Student: The target is a phage tail protein: MTAEQQIYALLSPLLGVFPEHLPNNTPLPALFYQRIGGQKRSTNCGYDEEPEIRLTLFAPYPKERADLVAQIKAVCTAAGLEQDNPTQYSFDYATKAHVAIWSYRVDE

The starting antibody Fv, numbered sequentially along each chain, is: VH: QVQLVQSGAEVKKPGASVKVSCKASGYTFTDYVISWVRQAPGQGLEWMGWILPIVGFPNYAQKLQGRVTMTTDTSTSTAYMELRSLRSDDTAVYYCARGIFHYKQVLDLWGRGTLVTVSS VL: DIQMTQSPSSVSASVGDRVTITCRASQGISYSLAWYQQKPGKAPKLLIYAADTLESGVPSRFSGSGSGTDFTLTISSLQPEDFATYYCQQASFLSSTFGGGTKVEIK

Modelled complex:
């Protein structure tokens, strides 16, 4: 499975999950994922690309955002995923949504 | 033929444990959360928790934390709920239900329920 | 946990009456509310999700409304088969809570 397929299979039972961006009029909360690159991993046999997948979560309330971030991270940790950078928080004026952004390294 | 088939009624003594099974058919088991809901005689519905089958990750109602274990066997498309240290007020019908994605744990498919009676 | 307060606890009505059931969340849940019907000896049946979206196969006399904290289920013209207990459920978070139920009795 691709890194994107693994993220979709893991999270789609919990909330709306979409590639690249949210469709228009998507019910919140919802999340989209993007491949933002890969990091080369040195091995004794050479290089492997380990994809980095960014998750962008939209929630209608700050408490709901906080609860969902914690729950989604717990699920991803149970799946063996490692968070790549600190979680960033913002507000999206177009959707009036509270946003959280972070990423995982996902082996293919 | 999409269904959830639950194990039969149980009679238990206080202090014992019960394990209820819930076999899914007609859909991809790992695509959906399984929730457990119980109903004491003459009472309302009480959510017990859910399990995410693809990784076996459970989330329990705080009231039941420490007494409940939810598991799955993806090879048989079966969910299990075990309740330990039974008390008489655990007498209830125990339901399993499937959550639809996009609207969180909205329960569109229910098992018929399993009566668990806890009596001396 | 989010508490769900459902009212009334019971209602007695005649065939053809409009019946209104309300549900209030202790904090905002946006549109993440579902309604269930349960007949004696049966599992609950989903009627409405996302506050106002009718589940497939549910008669159009059932409707839902509300957002945030205050929600309503309406049966526009009560039928004999509608006597049952109705439950709301908050579904805004990965933990869930049901209302106490409303028993609808037909005179």
């Amino acid at each position: 499975m691709t890194a994107e397929q693994q993220i979709y299979a893991l999270l789609s039972p919990l909330l709306g999950v979409f590639p690249e961006h949210l469709p228009n009029n998507t019910p919140l909360p919802a999340l989209f994922y993007q491949r933002i690159g890969g990091q080369k991993r040195s091995t004794n046999c050479g290089y492997d690309e380990e994809p980095e997948i960014r998750l962008t979560l939209f929630a209608p309330y700050p408490k709901e955002r906080a609860d969902l971030v914690a729950q989604i991270k717990a699920v991803c940790t149970a799946a063996g995923l490692e968070q790549d950078n600190p979680t960033q928080y913002s507000f999206d004026y177009a959707t009036k949504a509270h946003v959280a952004i972070w990423s995982y390294r996902v082996d293919e | 033929q999409v269904q959830l088939v639950q194990s039969g009624a149980e009679v238990k003594k206080p202090g014992a444990s019960v394990k209820v099974s819930c076999k899914a058919s007609g859909y991809t088991f790992t695509d959906y959360v399984i929730s457990w809901v119980r109903q004491a005689p003459g009472q309302g519905l009480e959510w017990m928790g859910w399990i995410l089958p693809i990784v076996g990750f459970p989330n329990y109602a705080q009231k039941l934390q420490g007494r409940v274990t939810m598991t799955t066997d993806t090879s048989t498309s079966t969910a299990y709920m075990e309740l330990r240290s039974l008390r008489s007020d655990d007498t209830a019908v125990y339901y399993c239900a499937r959550g639809i994605f996009h609207y969180k744990q909205v329960l569109d498919l229910w098992g018929r329920g399993t009566l668990v009676t806890v009596s001396s | 946990d989010i508490q769900m307060t459902q009212s009334p606890s019971s209602v007695s009505a005649s065939v053809g009456d409009r019946v209104t059931i309300t549900c209030r969340a202790s904090q905002g849940i946006s549109y993440s509310l579902a309604w269930y019907q349960q007949k004696p000896g049966k599992a609950p049946k989903l009627l409405i999700y996302a506050a106002d979206t009718l589940e497939s196969g549910v008669p159009s006399r059932f409707s839902g409304s509300g957002s945030g904290t205050d929600f309503t289920l309406t049966i526009s013209s009560l039928q004999p088969e509608d006597f049952a207990t109705y439950y709301c459920q908050q579904a805004s978070f990965l933990s869930s809570t049901f209302g106490g139920g409303t028993k609808v009795e037909i005179k």

Everything said here about structures and binding comes from computer prediction, with nothing measured in a laboratory.

The first step is VH F101D, in CDR-H3, where the phenylalanine rests against target Ser12 and Pro13. What happens?

Tutor: Predicted binding is essentially unchanged, so the starting design remains the template, the best so far on which each swap is made. The aspartate only grazes Ser12, and VL Ser30 loses target Tyr61. However, VH His102 gains contact with target Tyr8 and a backbone hydrogen bond to Ser12, which may compensate.

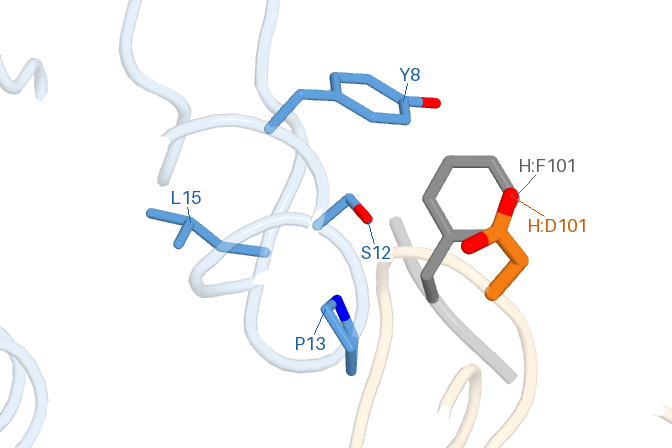
VH F101D near target Tyr8, Ser12 and Pro13, with the old side chain gray, the new one orange and the target blue. Only one of the repeated predictions is pictured each time, with dashes for its possible hydrogen bonds; the text goes by what most predictions agree on, which may be fewer bonds.

Student: What about VH L52I? That CDR-H2 leucine packs against target Pro13, Leu14 and Val75.

Tutor: It comes out far behind in the prediction, with no reliable placement on the target. Isoleucine is just as hydrophobic but branches nearer the backbone, so shape probably matters here.

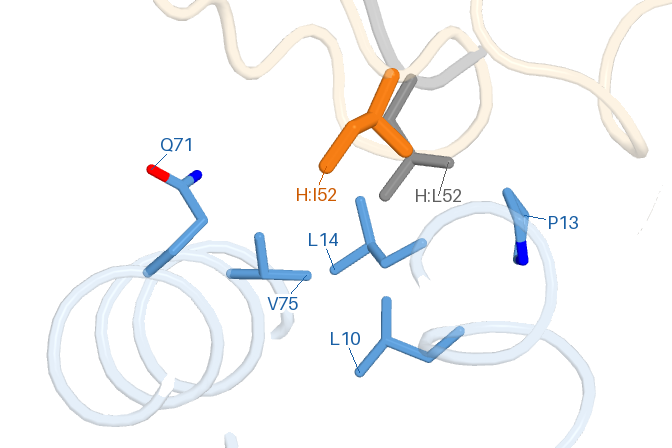
VH L52I beside target Pro13, Leu14 and Val75.

Student: Next come VH V33Y and VL G28N together. The valine sits against target Pro13, and the glycine skims target Tyr61.

Tutor: Predicted binding is sharply reduced, and the complex becomes uncertain. Tyrosine may crowd Pro13, but the effects of the two swaps can't be separated.

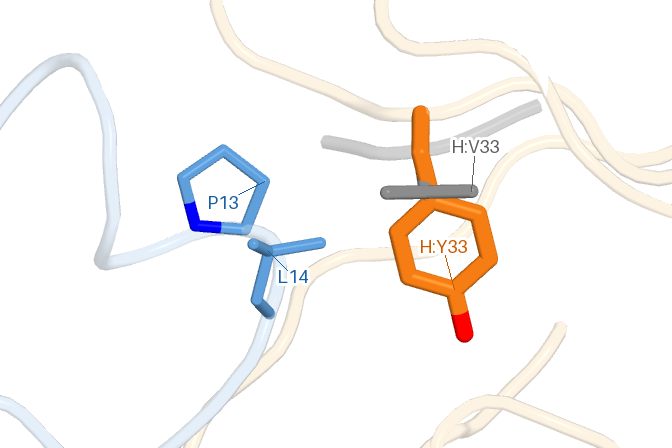
VH V33Y near target Pro13 and Leu14.

Student: And VH L52V, back at the leucine touching target Pro13, Leu14 and Val75?

Tutor: This also falls far behind in the prediction, without a trustworthy binding position. Valine shares isoleucine's early branch, suggesting that this hydrophobic patch needs leucine's reach and shape.

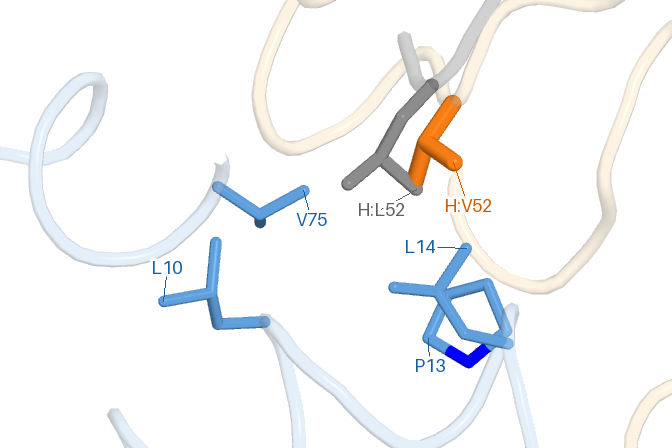
VH L52V, overlaid on the template's pose, with target Pro13, Leu14 and Val75.

Student: In CDR-L3, VL Leu94 leans on target Gln71. How does L94H fare?

Tutor: Predicted binding is greatly reduced, and no clear arrangement emerges. A flat, polar ring may fit poorly against the target helix where the more flexible leucine lay.

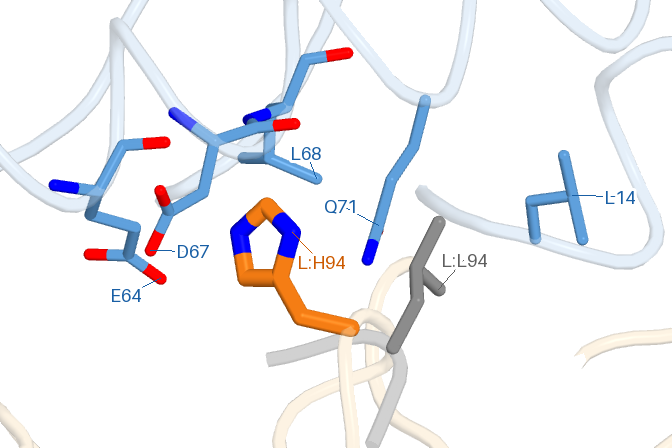
VL L94H, overlaid on the template's pose, with target Asp67, Leu68 and Gln71.

Student: VH Tyr32, in CDR-H1, only brushes target Pro13. What does Y32W do?

Tutor: It comes out behind in the prediction. The tryptophan makes no consistent contact with the target, though losing so faint a touch hardly explains the drop.

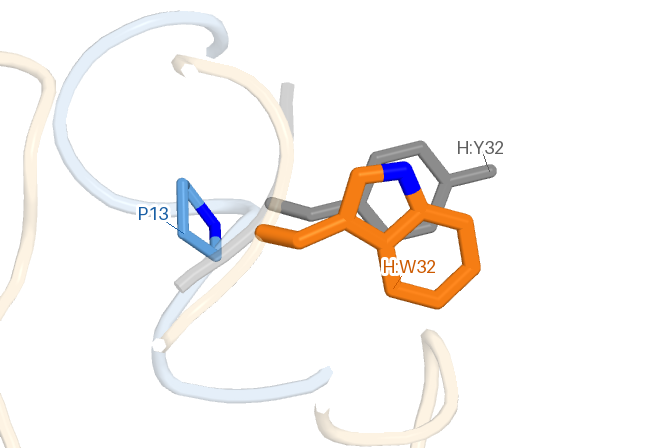
VH Y32W near target Pro13.

Student: How about VL L94P, again replacing the leucine against target Gln71?

Tutor: The prediction puts it far behind, with no dependable pose. Proline is shorter and constrains the backbone. As with histidine, the likely cost is losing leucine's fit against the helix.

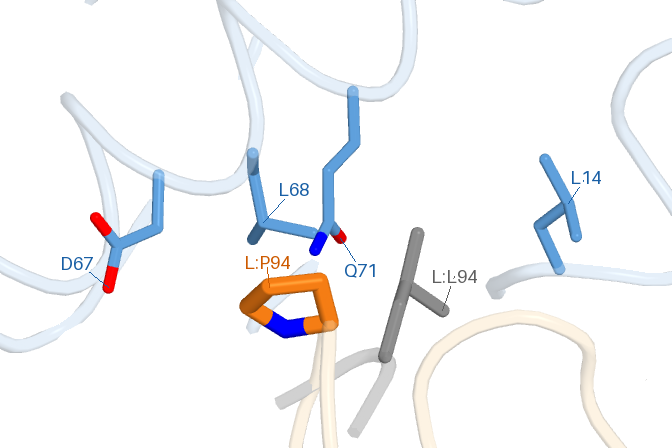
VL L94P, overlaid on the template's pose, with target Leu68 and Gln71.

Student: VH Phe57, in CDR-H2, covers target Ala74, Val75 and Ala78. What follows from F57K?

Tutor: Predicted binding is heavily reduced, leaving the antibody's position in doubt. Those small nonpolar side chains suit a broad ring and offer no partner for lysine's charge, which probably accounts for the loss.

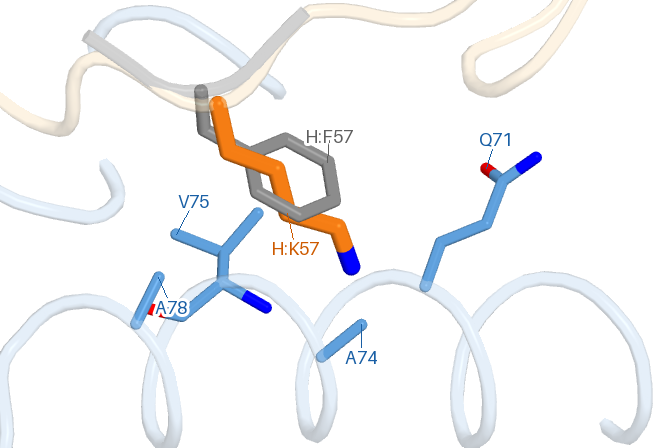
VH F57K, overlaid on the template's pose, with target Ala74, Val75 and Ala78.

Student: Now VH V33W alone, at the valine beside target Pro13?

Tutor: It lands far behind in the prediction and has no convincing pose. Together with the earlier tyrosine variant, this suggests there is little room for a large ring here.

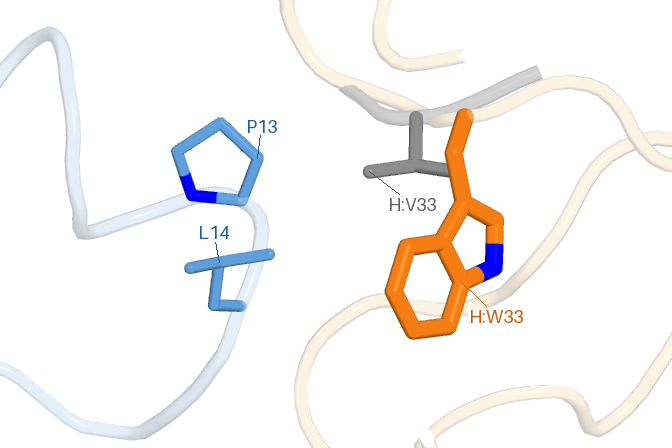
VH V33W near target Pro13 and Leu14.

Student: What about VH D31M with VL I29N? The aspartate lightly touches target Pro13, and the isoleucine just reaches target Tyr61.

Tutor: Predicted binding is much reduced, with no well-defined complex. Such light contacts don't explain it. The isoleucine may support CDR-L1 from within, but either swap could be responsible.

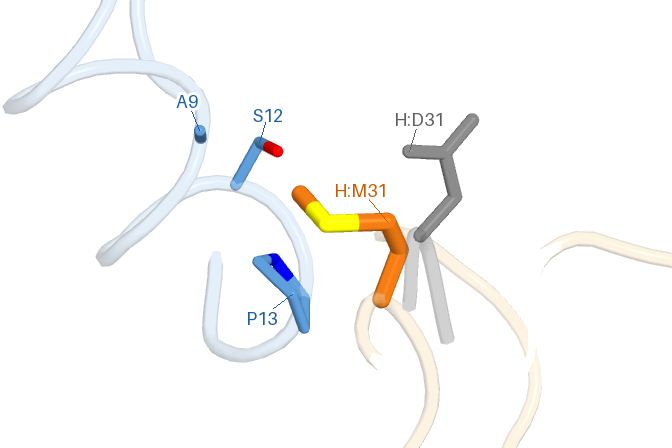
VH D31M near target Ala9, Ser12 and Pro13.

Student: Suppose VH L52I is paired with VL L94M. The first leucine meets target Pro13, Leu14 and Val75, and the second meets Gln71.

Tutor: The pair comes out far behind in the prediction, again without a secure placement. L52I did that alone, so we learn little about the methionine.

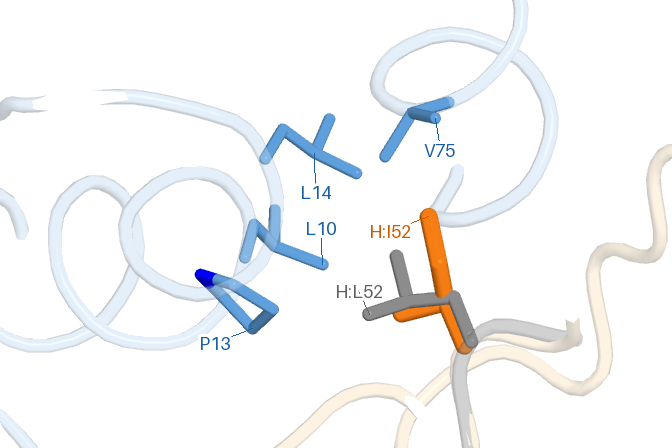
VH L52I, from the paired swap, beside target Pro13, Leu14 and Val75.

Student: VL Phe93, in CDR-L3, has no lasting contact with the target. What comes of F93M?

Tutor: Predicted binding is improved, and this becomes the template. Methionine packs against target Leu14 and Leu68, although VL Ser30 loses Tyr61. Its flexible, nonpolar chain apparently reaches a hydrophobic spot that the rigid ring could not.

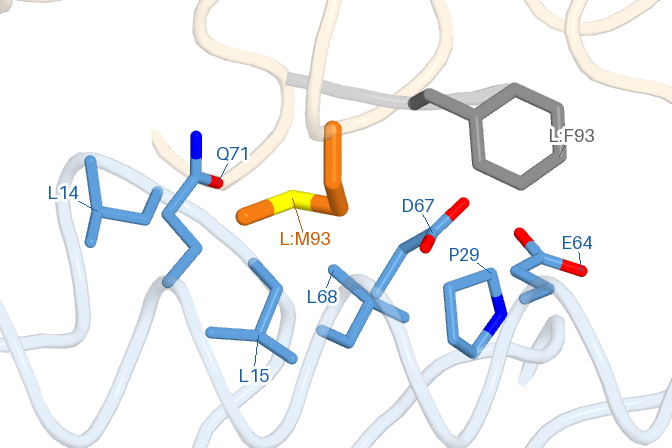
VL F93M with target Leu14, Leu68 and Gln71.

Student: In this template VH Phe101 lies against target Tyr8 and Ser12. What about F101R?

Tutor: It comes out ahead in the prediction and is carried forward. Arginine hydrogen-bonds to Ser12, and VH Lys104 gains a hydrogen bond to target Gln71, while VH Val33 loses Pro13. Since aspartate was tolerated, the ring seems dispensable, and a long hydrogen-bond donor may serve the serine better.

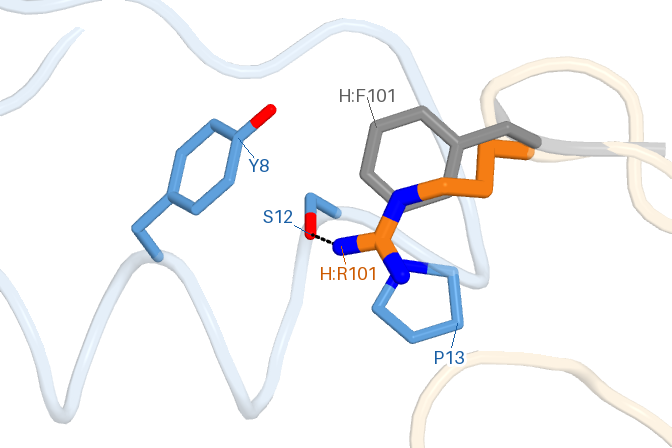
VH F101R with target Tyr8, Ser12 and Pro13.

Student: VH Asn59, in CDR-H2, makes only glancing contact with target Gln71. And N59G?

Tutor: Predicted binding is drastically reduced, and the pose becomes unreliable. That contact seems too slight to be the cause; glycine might instead loosen the strand supporting CDR-H2.

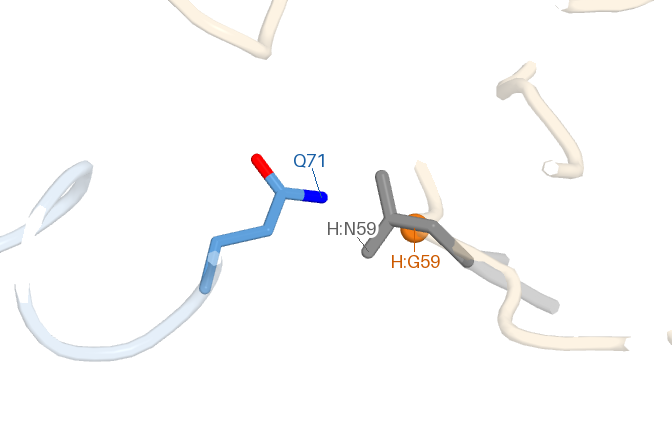
VH N59G near target Gln71.

Student: VH Trp50 presses against target Leu14 and Gln71. How does W50S do?

Tutor: It finishes far behind in the prediction, with no credible placement. Small, polar serine presumably leaves a gap where the ring covered Leu14.

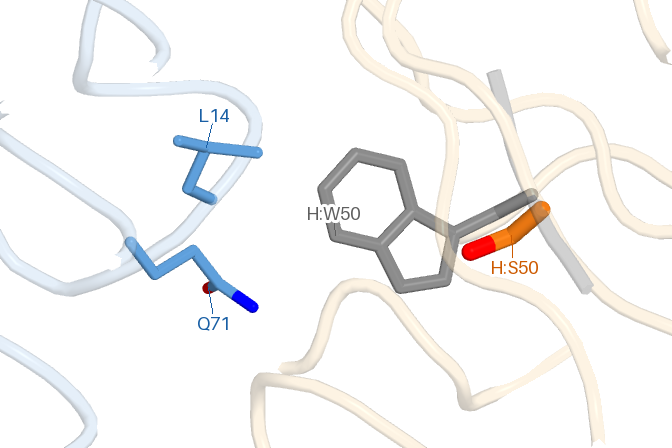
VH W50S, overlaid on the template's pose, with target Leu14 and Gln71.

Student: VH His102 touches target Leu15 and Gly16, and its backbone hydrogen-bonds to that of Ser12. What does H102G give?

Tutor: Predicted binding is improved, making this the template. Glycine keeps the Ser12 bond and adds a backbone bond to Gly16, perhaps because the loop can approach more closely without a side chain. VH Lys104 trades its contacts with target Leu14 and Gln71 for a hydrogen bond to the backbone of target Leu28. VH Val33 regains Pro13, and VL Met93 reaches Gln71.

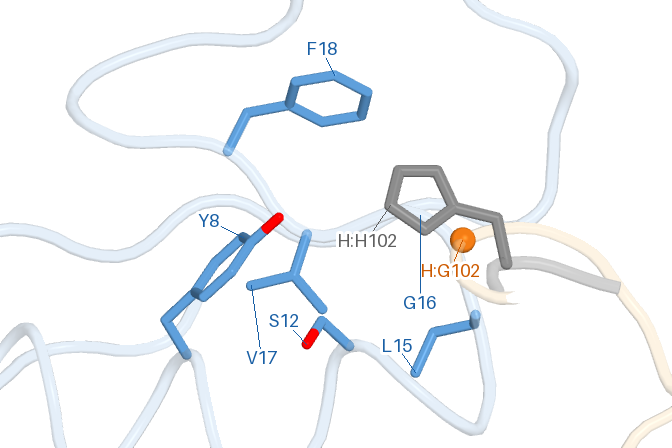
VH H102G with target Ser12, Leu15 and Gly16.

Student: What about VH D31S alone, where the aspartate grazes target Pro13?

Tutor: Predicted binding is about unchanged, so the template stays. Serine touches Pro13 just as lightly, suggesting the charge matters little. VH Lys104 swings back from Leu28 to Leu14 and Gln71, while VH Val33 and VL Met93 give up their newly gained contacts.

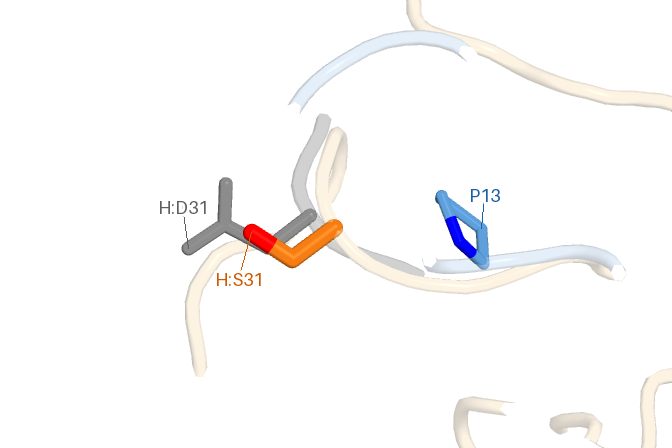
VH D31S near target Pro13.

Student: Then there is VH K104P with VH Q105N. The lysine bonds to the backbone of target Leu28, and the glutamine skims target Pro13 and Leu14.

Tutor: Together they come out ahead in the prediction, and both are kept. Proline packs against Leu14, while asparagine has no persistent target contact. VH Gly102 gains a backbone bond to Pro13 and VL Ser30 recovers Tyr61, though VH Val33 loses Pro13 and VL Met93 loses target Ile72. Proline may stiffen the loop while covering the leucine, but neither swap appears alone, so neither can take the credit.

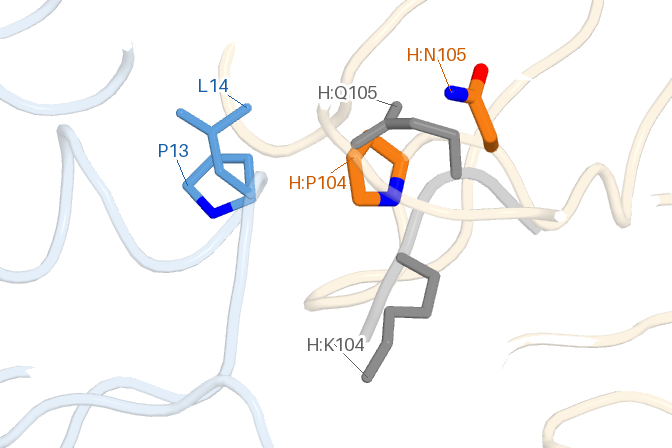
VH K104P and Q105N with target Pro13 and Leu14, the old binder overlaid on the new pose.

Student: Which design is best overall?

Tutor: That one, carrying VL F93M and VH F101R, H102G, K104P and Q105N. It is far ahead of the start in the prediction, with a confidently modelled interface. Its sequence is: VH: QVQLVQSGAEVKKPGASVKVSCKASGYTFTDYVISWVRQAPGQGLEWMGWILPIVGFPNYAQKLQGRVTMTTDTSTSTAYMELRSLRSDDTAVYYCARGIRGYPNVLDLWGRGTLVTVSS VL: DIQMTQSPSSVSASVGDRVTITCRASQGISYSLAWYQQKPGKAPKLLIYAADTLESGVPSRFSGSGSGTDFTLTISSLQPEDFATYYCQQASMLSSTFGGGTKVEIK

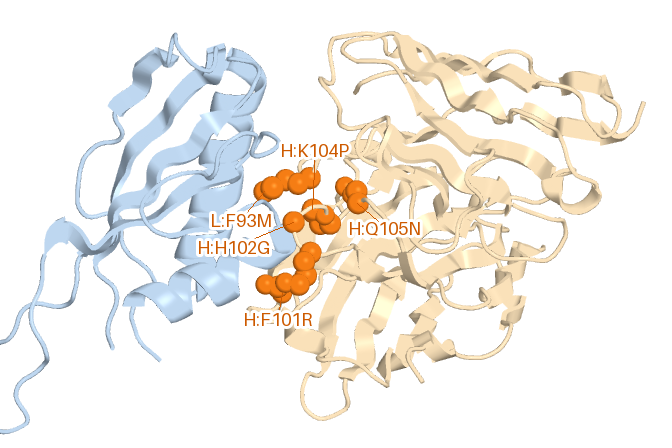
The final complex, with the target pale blue, the binder pale orange and the changed side chains as orange spheres.

Student: So what does this target want from a binder?

Tutor: The predictions favor well-fitted nonpolar side chains around target Pro13 and Leu14, supplied by VH Trp50, Leu52 and Pro104 and VL Met93. Along the helix from target Asp67 to Val75, they favor leucine at VL 94, flexible methionine at VL 93 and an aromatic ring at VH 57. VH Ile54 and Val55 cover target Leu10, and VL Ser30 meets target Pro60 and Tyr61, though those positions were never varied. Near target Ser12, the preference is for hydrogen bonds, from arginine at VH 101 and from the backbone of glycine at VH 102.

They argue against early-branching side chains at VH 52, large rings at VH 33, tryptophan at VH 32, serine at VH 50, lysine at VH 57, glycine at VH 59, and histidine or proline at VL 94.